# Designing a minibinder against a Paraprevotella acetyltransferase

The surface that the binder covers on this GNAT family acetyltransferase from Paraprevotella is built largely from β-strands, bordered by helices and loops. It offers aromatic and aliphatic side chains, exposed backbone groups and a mostly acidic stretch. The binder, 66 residues long, meets it with an N-terminal loop and two helices.

Target sequence: MEKEEMIRPLGISDMDTVLRIWKTSNLQAHSFVPSGYWERNVELVRKAMSEAEVWIYESDGRIVGFVGLAGDYIAGIFVEMECRSRGIGHALLDFLKKRHRFLLLHVYEKNSRAIAFYRREGFECRDRHVEEDTGEMEWTMAWMKENIPF

Starting binder: MSYFAFFMSLSRIFRRLRREIDRLERKYKRMIKNGADPDEIDKIKSELELFYMNLESVEEQAKKKQ

Backbone model:
Amino acid sequence: MEKEEMIRPLGISDMDTVLRIWKTSNLQAHSFVPSGYWERNVELVRKAMSEAEVWIYESDGRIVGFVGLAGDYIAGIFVEMECRSRGIGHALLDFLKKRHRFLLLHVYEKNSRAIAFYRREGFECRDRHVEEDTGEMEWTMAWMKENIPF
Amino acid sequence: MSYFAFFMSLSRIFRRLRREIDRLERKYKRMIKNGADPDEIDKIKSELELFYMNLESVEEQAKKKQ
């Protein structure tokens, strides 16, 4: 399937769309966290995204996914439900892997789909801890280019 | 579909990384004191370096000219 695809920086006019994707995705993926948590944090996340490095995946002029970074830390990677299984998450990670020597993230232990995705992408589970805000167990996962220690 | 739950601010990410570093540093000190297996010590040293590099990257991203 050939479409006009591009990865580009977040623009000001994109903000409402990416916040909708962020909220919808978290409500769907993390039902074990009370839904009020996501609602309370929408404006905090808006501010965070305006300060962060955010890359948009655009398909035929529509925003269908994005990834946010703080240095080498992935703050979030999100794909629209209707575009699932079209390799968008892989494309976003592949874009990052070309620009980074390593990538680090946290993922809730109960989010088994995300953990499976990151493992397929070459991430490994490193450390496990309780996340303070939600009380849920989280994994630290990391990817290293060339699998060479420092 | 979301692969990651929450988009955190730079200051929150920094605090989280700092806490993980503090835990690993304490574990490292205990392993040295207890004479742990050199291979296990090397593994924790490698993990610490990863977190230090990430913390530095977060700090670099936060830097601005006024």
């Amino acid at each position: 399937m050939e479409k006009e695809e591009m990865i580009r920086p977040l623009g000001i006019s994109d903000m409402d769309t990416v916040l909708r994707i962020w909220k919808t995705s978290n409500l769907q993926a993390h039902s074990f966290v009370p839904s009020g948590y996501w609602e309370r944090n929408v404006e905090l996340v808006r501010k965070a995204m305006s300060e962060a490095e955010v890359w948009i995946y655009e398909s035929d002029g529509r925003i269908v996914g994005f990834v946010g970074l703080a240095g080498d830390y992935i703050a979030g990677i999100f794909v629209e439900m209707e575009c699932r299984s079209r390799g968008i998450g892989h494309a976003l990670l592949d874009f990052l892997k070309k620009r980074h020597r390593f990538l680090l993230l946290h993922v809730y232990e109960k989010n088994s789909r995300a953990i499976a995705f990151y493992r397929r992408e070459g991430f490994e589970c490193r450390d496990r801890h309780v996340e303070e805000d939600t009380g849920e167990m989280e994994w630290t996962m990391a990817w290293m280019k060339e699998n060479i220690p420092f | 579909m979301s692969y990651f739950a929450f988009f955190m601010s730079l200051s929150r990410i920094f605090r989280r990384l700092r806490r993980e570093i503090d835990r690993l540093e304490r574990k490292y000190k205990r392993m040295i004191k207890n004479g742990a297996d050199p291979d296990e010590i090397d593994k924790i040293k490698s993990e610490l370096e990863l977190f230090y590099m990430n913390l530095e990257s977060v700090e670099e991203q936060a830097k601005k000219k006024q």

All structures and outcomes here are computed from models of the interface, not measured. Each trial edits the running best, which is initially the starting binder.

## Trial 1: Phe7 to His, Glu20 to Met, Glu49 to Asn

With these edits introduced, the predicted affinity for the target holds steady. In the binder's loop, Phe7 lies against a nonpolar patch including target Val45 and Met49, whereas histidine hydrogen bonds to target Tyr37. On the first helix, Met20 touches target Thr140 but lacks the glutamate's hydrogen bonds to it and to His106. On the second, Asn49 loses touch with target Phe150. Gains and losses may cancel, and the edits are dropped.

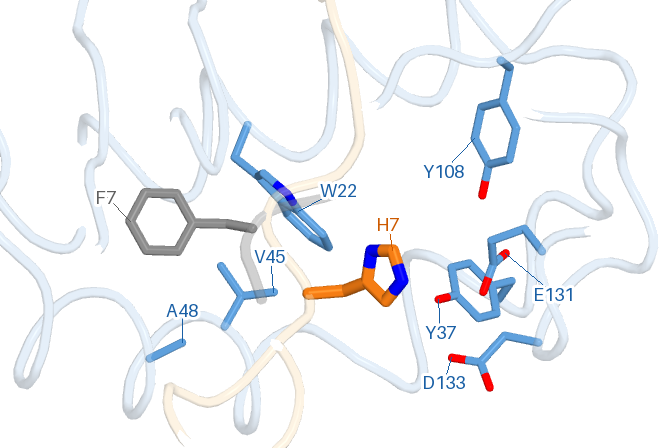
Phe7 to His near target Tyr37, Val45 and Ala48, with the old side chain gray, the new one orange and target residues blue. These views use one predicted model apiece and draw its polar contacts as dashes; some don't hold up in repeat predictions, and the text doesn't count them.

## Trial 2: Glu20 to Asn, Glu47 to Lys, Val58 to Thr

This combination likely leaves complex formation unaffected, though the result is doubtful because the edited binder cannot be placed reliably. Beforehand, Glu20 hydrogen bonds to target His106 and Thr140, Glu47 sits near the like-charged target Asp127, and Val58 touches target Ala70. What replaces these contacts is unknown, and the starting binder stays.

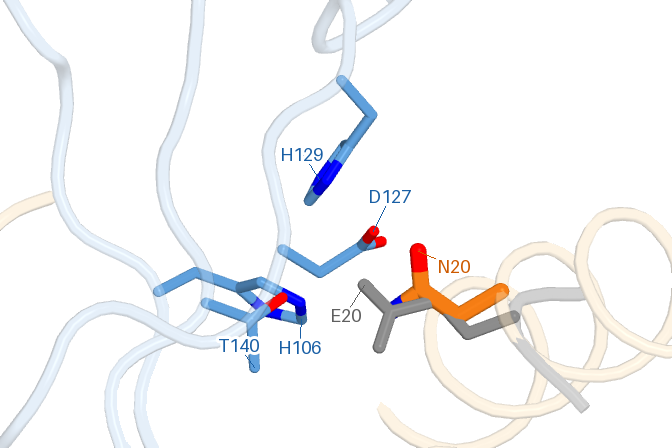
Glu20 to Asn, with target His106, Asp127, His129 and Thr140.

## Trial 3: Asn54 to Val

With Asn54 to Val, the binder likely ranks far above the running best. Asn54, on the second helix, sits among target Asp72, Tyr73, Phe102 and Leu104 and hydrogen bonds to the Tyr73 backbone. Valine keeps the same neighbors without that bond, while binder Ser57 gains a hydrogen bond to the backbone of target Asp72.

Burying an amide costs it its bonds to water, which one bond to the target may not repay. A compact nonpolar side chain probably suits this largely hydrophobic pocket better. The Val54 design becomes the running best.

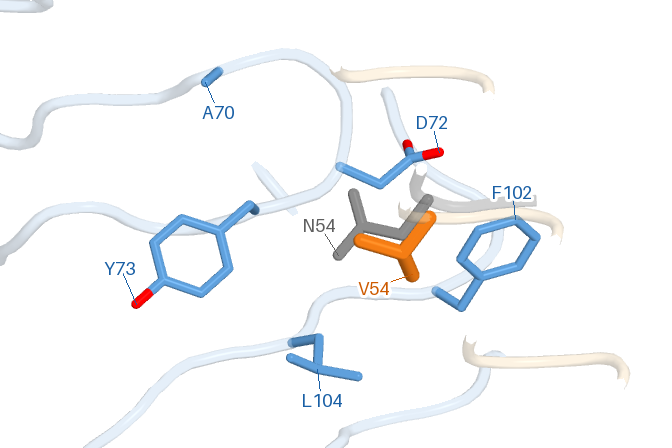
Asn54 to Val among target Asp72, Tyr73, Phe102 and Leu104.

## Trial 4: Leu24 to Tyr

Taken on its own, Leu24 to Tyr appears binding-neutral in the model. The leucine, on the first helix, has no lasting contact with the target. Tyrosine reaches target Asp127 and hydrogen bonds to the backbone of Arg126, but binder Glu20 loses its hold on target His129, possibly offsetting the gain. Leucine stays.

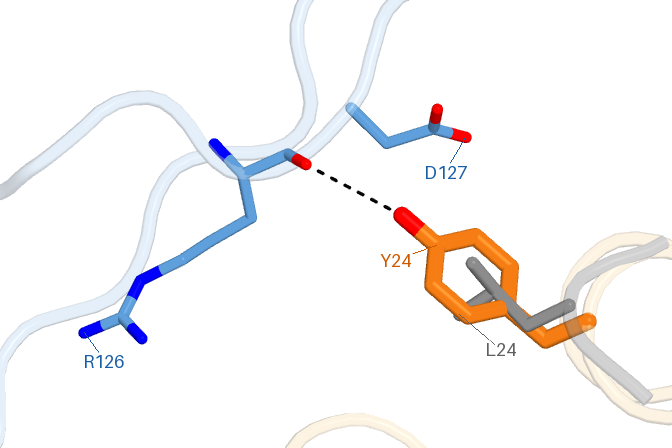
Leu24 to Tyr beside target Arg126 and Asp127.

## Trial 5: Phe4 to His

Should Phe4 become His, recognition of the target is predicted to continue unaltered. In the running best, this loop residue rests against target Trp22, Ala75, Gly76 and Phe78. Histidine instead hydrogen bonds to the backbone of target Ile74, Ala75 and His106. Polar bonds seem an even trade for aromatic contact here, and the edit is set aside.

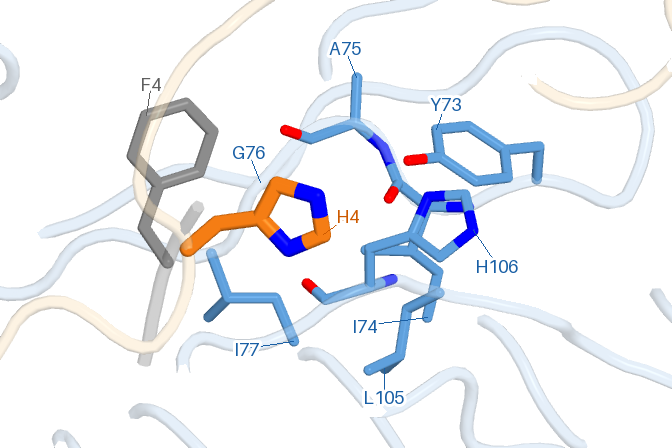
Phe4 to His, with target Ile74, Ala75, Gly76 and His106.

## Trial 6: Phe6 to Gly

With Phe6 to Gly introduced, the computed affinity barely moves. The phenylalanine nestles among target Trp22, Tyr37, Trp38, Asn41 and Val45, whereas glycine offers only a backbone hydrogen bond to target Asn26. The contacts do not explain why removing a whole ring costs so little. The running best keeps Phe6.

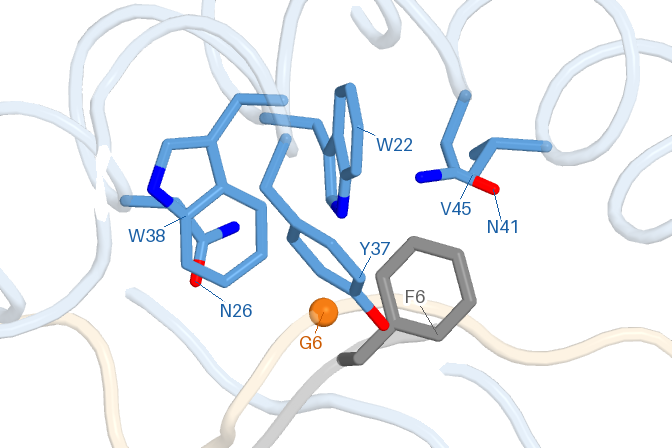
Phe6 to Gly, with target Trp22, Asn26, Tyr37 and Trp38.

## Trial 7: Glu49 to Asp

Glu49 to Asp likely makes no difference to complex formation. In the running best, the glutamate makes no regular target contact, while the shorter aspartate touches Phe150, the target's last residue. A contact at a chain end may be too mobile to matter, and the edit is not kept.

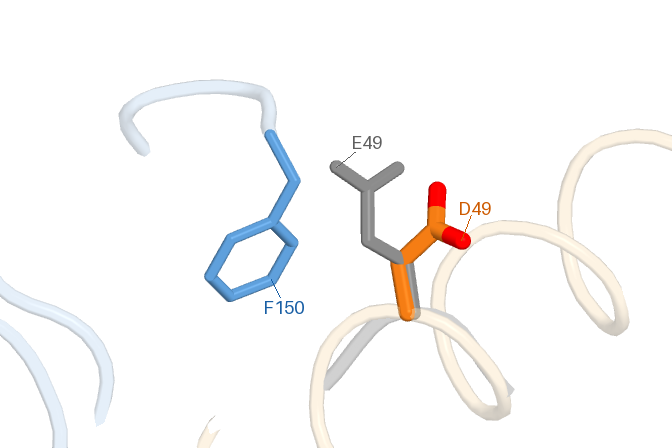
Glu49 to Asp beside target Phe150.

## Trial 8: Val54 to Met

With Val54 to Met, the design likely ranks below the running best as a binder. Methionine keeps all of valine's neighbors and also reaches target Leu103. Along the same helix, however, binder Leu50, Ser57 and Val58 lose contact with target Phe102, Gly71 and Ala70, respectively. The longer side chain may prop the helix away, suggesting that the pocket selects for size as well as hydrophobicity. Valine stays.

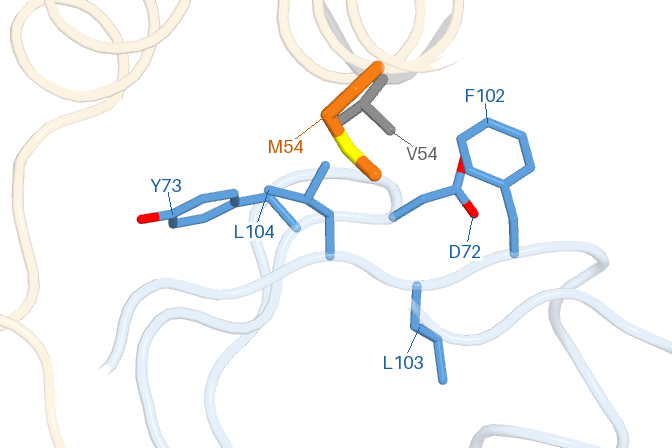
Val54 to Met among target Tyr73, Phe102, Leu103 and Leu104.

## Trial 9: Phe4 to Leu, Phe6 to Tyr, Ser9 to Asp

Taken together, these loop edits appear binding-neutral in the prediction. Leu4 only grazes target Ala75, Gly76 and Phe78, where phenylalanine sat closely. Tyr6 retains target Trp38 but exchanges its other neighbors for Tyr108 and Glu131, and Asp9, like serine, merely brushes target Ala48. The loop seems able to settle in several comparable ways. The running best is unchanged.

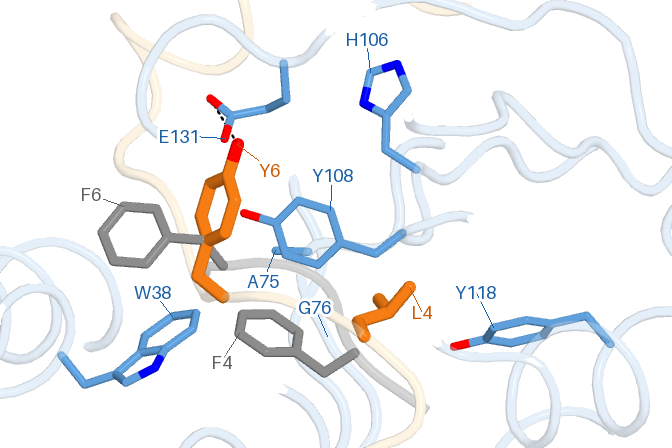
Phe4 to Leu and Phe6 to Tyr, with target Trp38, Ala75, Gly76, Tyr108 and Glu131.

## Trial 10: Ala5 to Leu, Arg23 to Lys, Glu47 to Asp

Should these edits be made, recognition of the target is expected to improve. Ala5 hardly reaches the target, whereas leucine lies against target Tyr108. On the first helix, Lys23 preserves the arginine's salt bridge to target Asp127 and adds a hydrogen bond to the backbone of Arg128. On the second, Asp47 keeps the glutamate's salt bridge to target Arg126 and also rests against that residue.

Added nonpolar contact and closer-fitting charge pairs could both help, but no edit can be credited alone. All three join Val54 in the new running best.

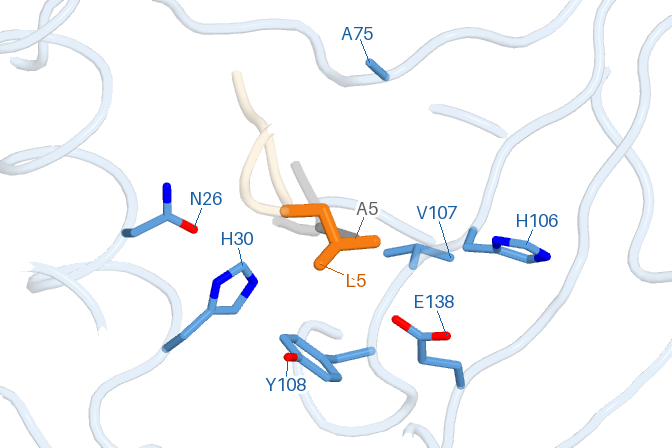
Ala5 to Leu, with target Asn26, His30, Ala75 and Tyr108.

## Trial 11: Ser57 to Gln

With Ser57 to Gln introduced, the predicted affinity falls. Serine, on the second helix, fits against target Gly71 and Asp72 and hydrogen bonds to both the side chain and backbone of Asp72. Glutamine keeps those bonds but leaves Gly71, while binder Val54 parts from target Asp72 and binder Val58 from target Ala70. The helix probably passes too close to this target loop for a longer side chain, so serine stays.

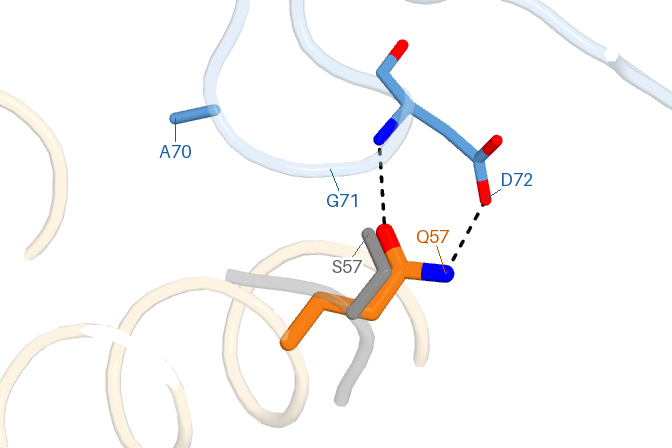
Ser57 to Gln beside target Ala70, Gly71 and Asp72.

## Trial 12: Arg16 to Lys

Arg16 to Lys likely leaves complex formation unaffected. From the first helix, either side chain lies along target His106 and forms a salt bridge with target Glu138. A long, positively charged residue seems sufficient, and arginine is retained.

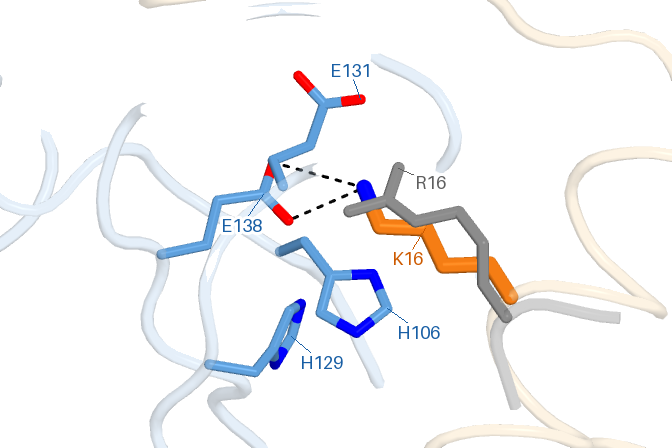
Arg16 to Lys, with target His106 and Glu138.

## Trial 13: Tyr3 to Lys, Arg12 to Tyr, Ile13 to Thr

With these edits, the binder likely ranks alongside the running best. In the loop, Lys3 gives up the tyrosine's contact with target Phe78 and only skims Tyr37 and Thr134. On the first helix, Tyr12 replaces a salt bridge to target Asp133 with a hydrogen bond, and Thr13 touches target Tyr73 as isoleucine does. These positions appear tolerant, and the edits are not adopted.

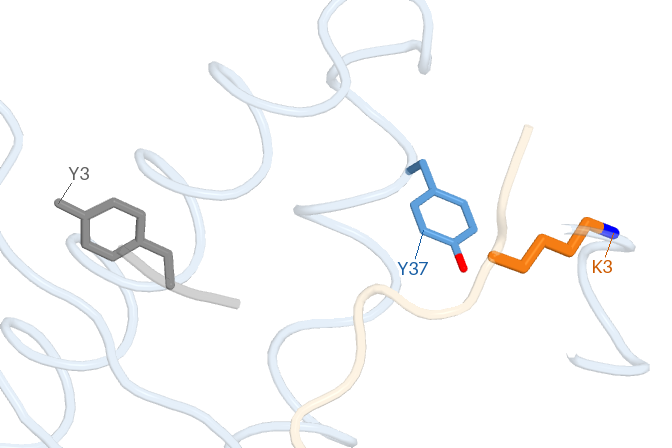
Tyr3 to Lys near target Tyr37, with the old binder laid onto the new pose.

## Trial 14: Arg16 to Trp, Leu17 to Ile, Lys65 to Arg

As a set, these edits appear to disfavor binding strongly in the model. Trp16 lies against target His106 and His129 but cannot form the salt bridge to Glu138. Position 17 makes only glancing contacts before and after. Near the binder's C-terminus, Arg65 still touches target Glu51 but lacks the lysine's hydrogen bonds to the backbone of Ser50 and Glu51.

Losing the charge at position 16 is a plausible cause, consistent with lysine being tolerated there, but it is not tested alone. The set is discarded.

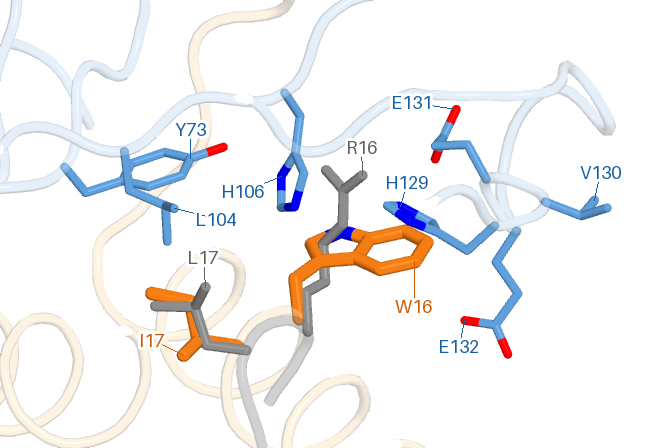
Arg16 to Trp and Leu17 to Ile, with target Tyr73, Leu104, His106 and His129.

## Trial 15: Glu20 to His, Leu50 to Val, Ser57 to Tyr

Should this combination be made, recognition of the target is predicted to deteriorate sharply. His20 keeps the hydrogen bond to target Thr140 but loses the one to His106. Val50 retains target Phe102 and adds Met144 and Phe150. Tyr57 lies against target Ala70 and Gly71 without serine's hydrogen bonds to Asp72, and binder Val54 again parts from that aspartate.

Bulk at position 57 is a likely contributor, given the glutamine result, although the other edits may share the cost. None is carried forward.

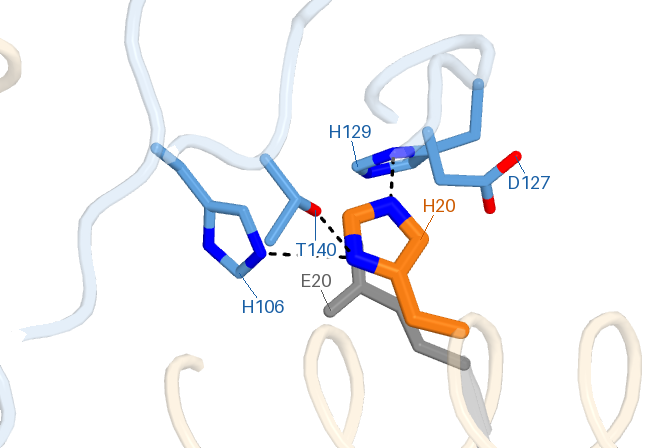
Glu20 to His, with target His106, Asp127, His129 and Thr140.

## Trial 16: Tyr3 to Leu, Phe4 to Arg, Arg12 to Glu

With these edits introduced, the modelled affinity stays level. Leu3 takes over the contact with target Phe78. Phe4 now rests on target His106 and Val107, whereas arginine hydrogen bonds to the His106 backbone and forms a salt bridge with target Glu138. Glu12 loses the bridge to target Asp133, so one charge pair may compensate for another. The running best stands.

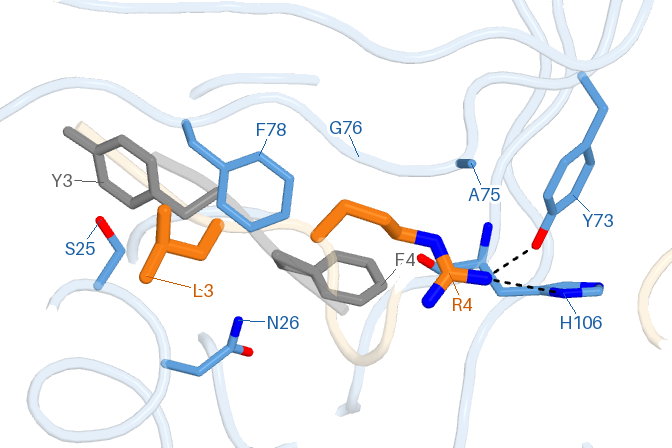
Phe4 to Arg and Tyr3 to Leu, with target Ala75, Gly76, Phe78 and His106.

## Trial 17: Phe4 to His

Phe4 to His, now made in the design carrying Leu5, again likely leaves complex formation unaffected. The ring moves from target His106 and Val107 to Ala75 and Gly76 and hydrogen bonds to target Tyr118. These partners differ from those in trial 5, suggesting that the loop has no single preferred seat. Phenylalanine stays.

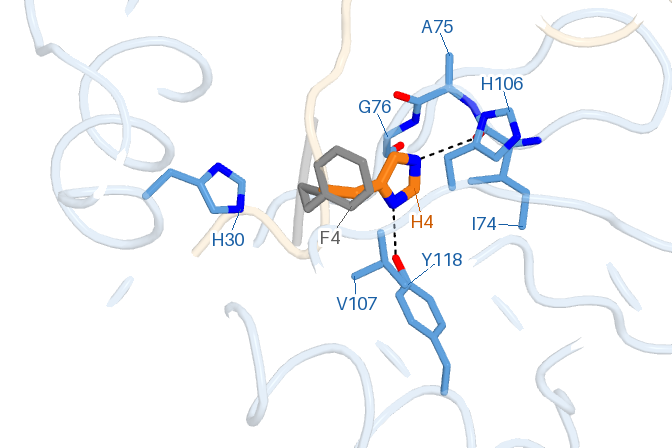
Phe4 to His, with target Ala75, Gly76, His106, Val107 and Tyr118.

## What the target wants from a binder

The best design overall comes from trial 10 and carries Ala5 to Leu, Arg23 to Lys, Glu47 to Asp and Asn54 to Val. Its interface is modelled with confidence, and it is predicted to bind far better than the starting binder.

Final binder: MSYFLFFMSLSRIFRRLRREIDKLERKYKRMIKNGADPDEIDKIKSDLELFYMVLESVEEQAKKKQ

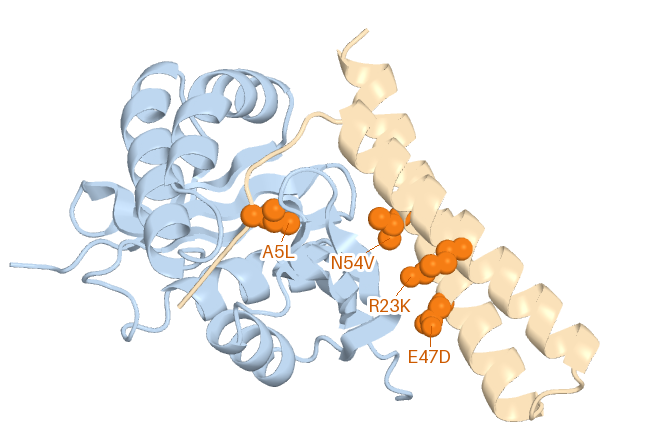
The final complex, with the target pale blue, the binder pale orange and the side chains that differ from the start as orange spheres.

The predictions most clearly favor a close-fitting second helix. Binder position 54 calls for a compact nonpolar side chain against target Tyr73, Phe102 and Leu104, with hydrophobic Leu50, Phe51 and Met53 of the binder alongside. Position 57 suits a small hydrogen-bonding residue such as serine against target Gly71 and Asp72.

The favored design also matches the target's charges, with a cation at binder position 16 facing Glu138, Lys23 facing Asp127 and Asp47 facing Arg126. It places Leu5 against target Tyr108, although the evidence for positions 5, 23 and 47 is collective. Otherwise the N-terminal loop tolerates varied side chains, and extra contacts from positions 24 and 49 bring no predicted gain.

The predictions argue against asparagine or the longer methionine at position 54, against larger residues at 57 and, less certainly, against replacing the positive charge at 16 with an aromatic ring.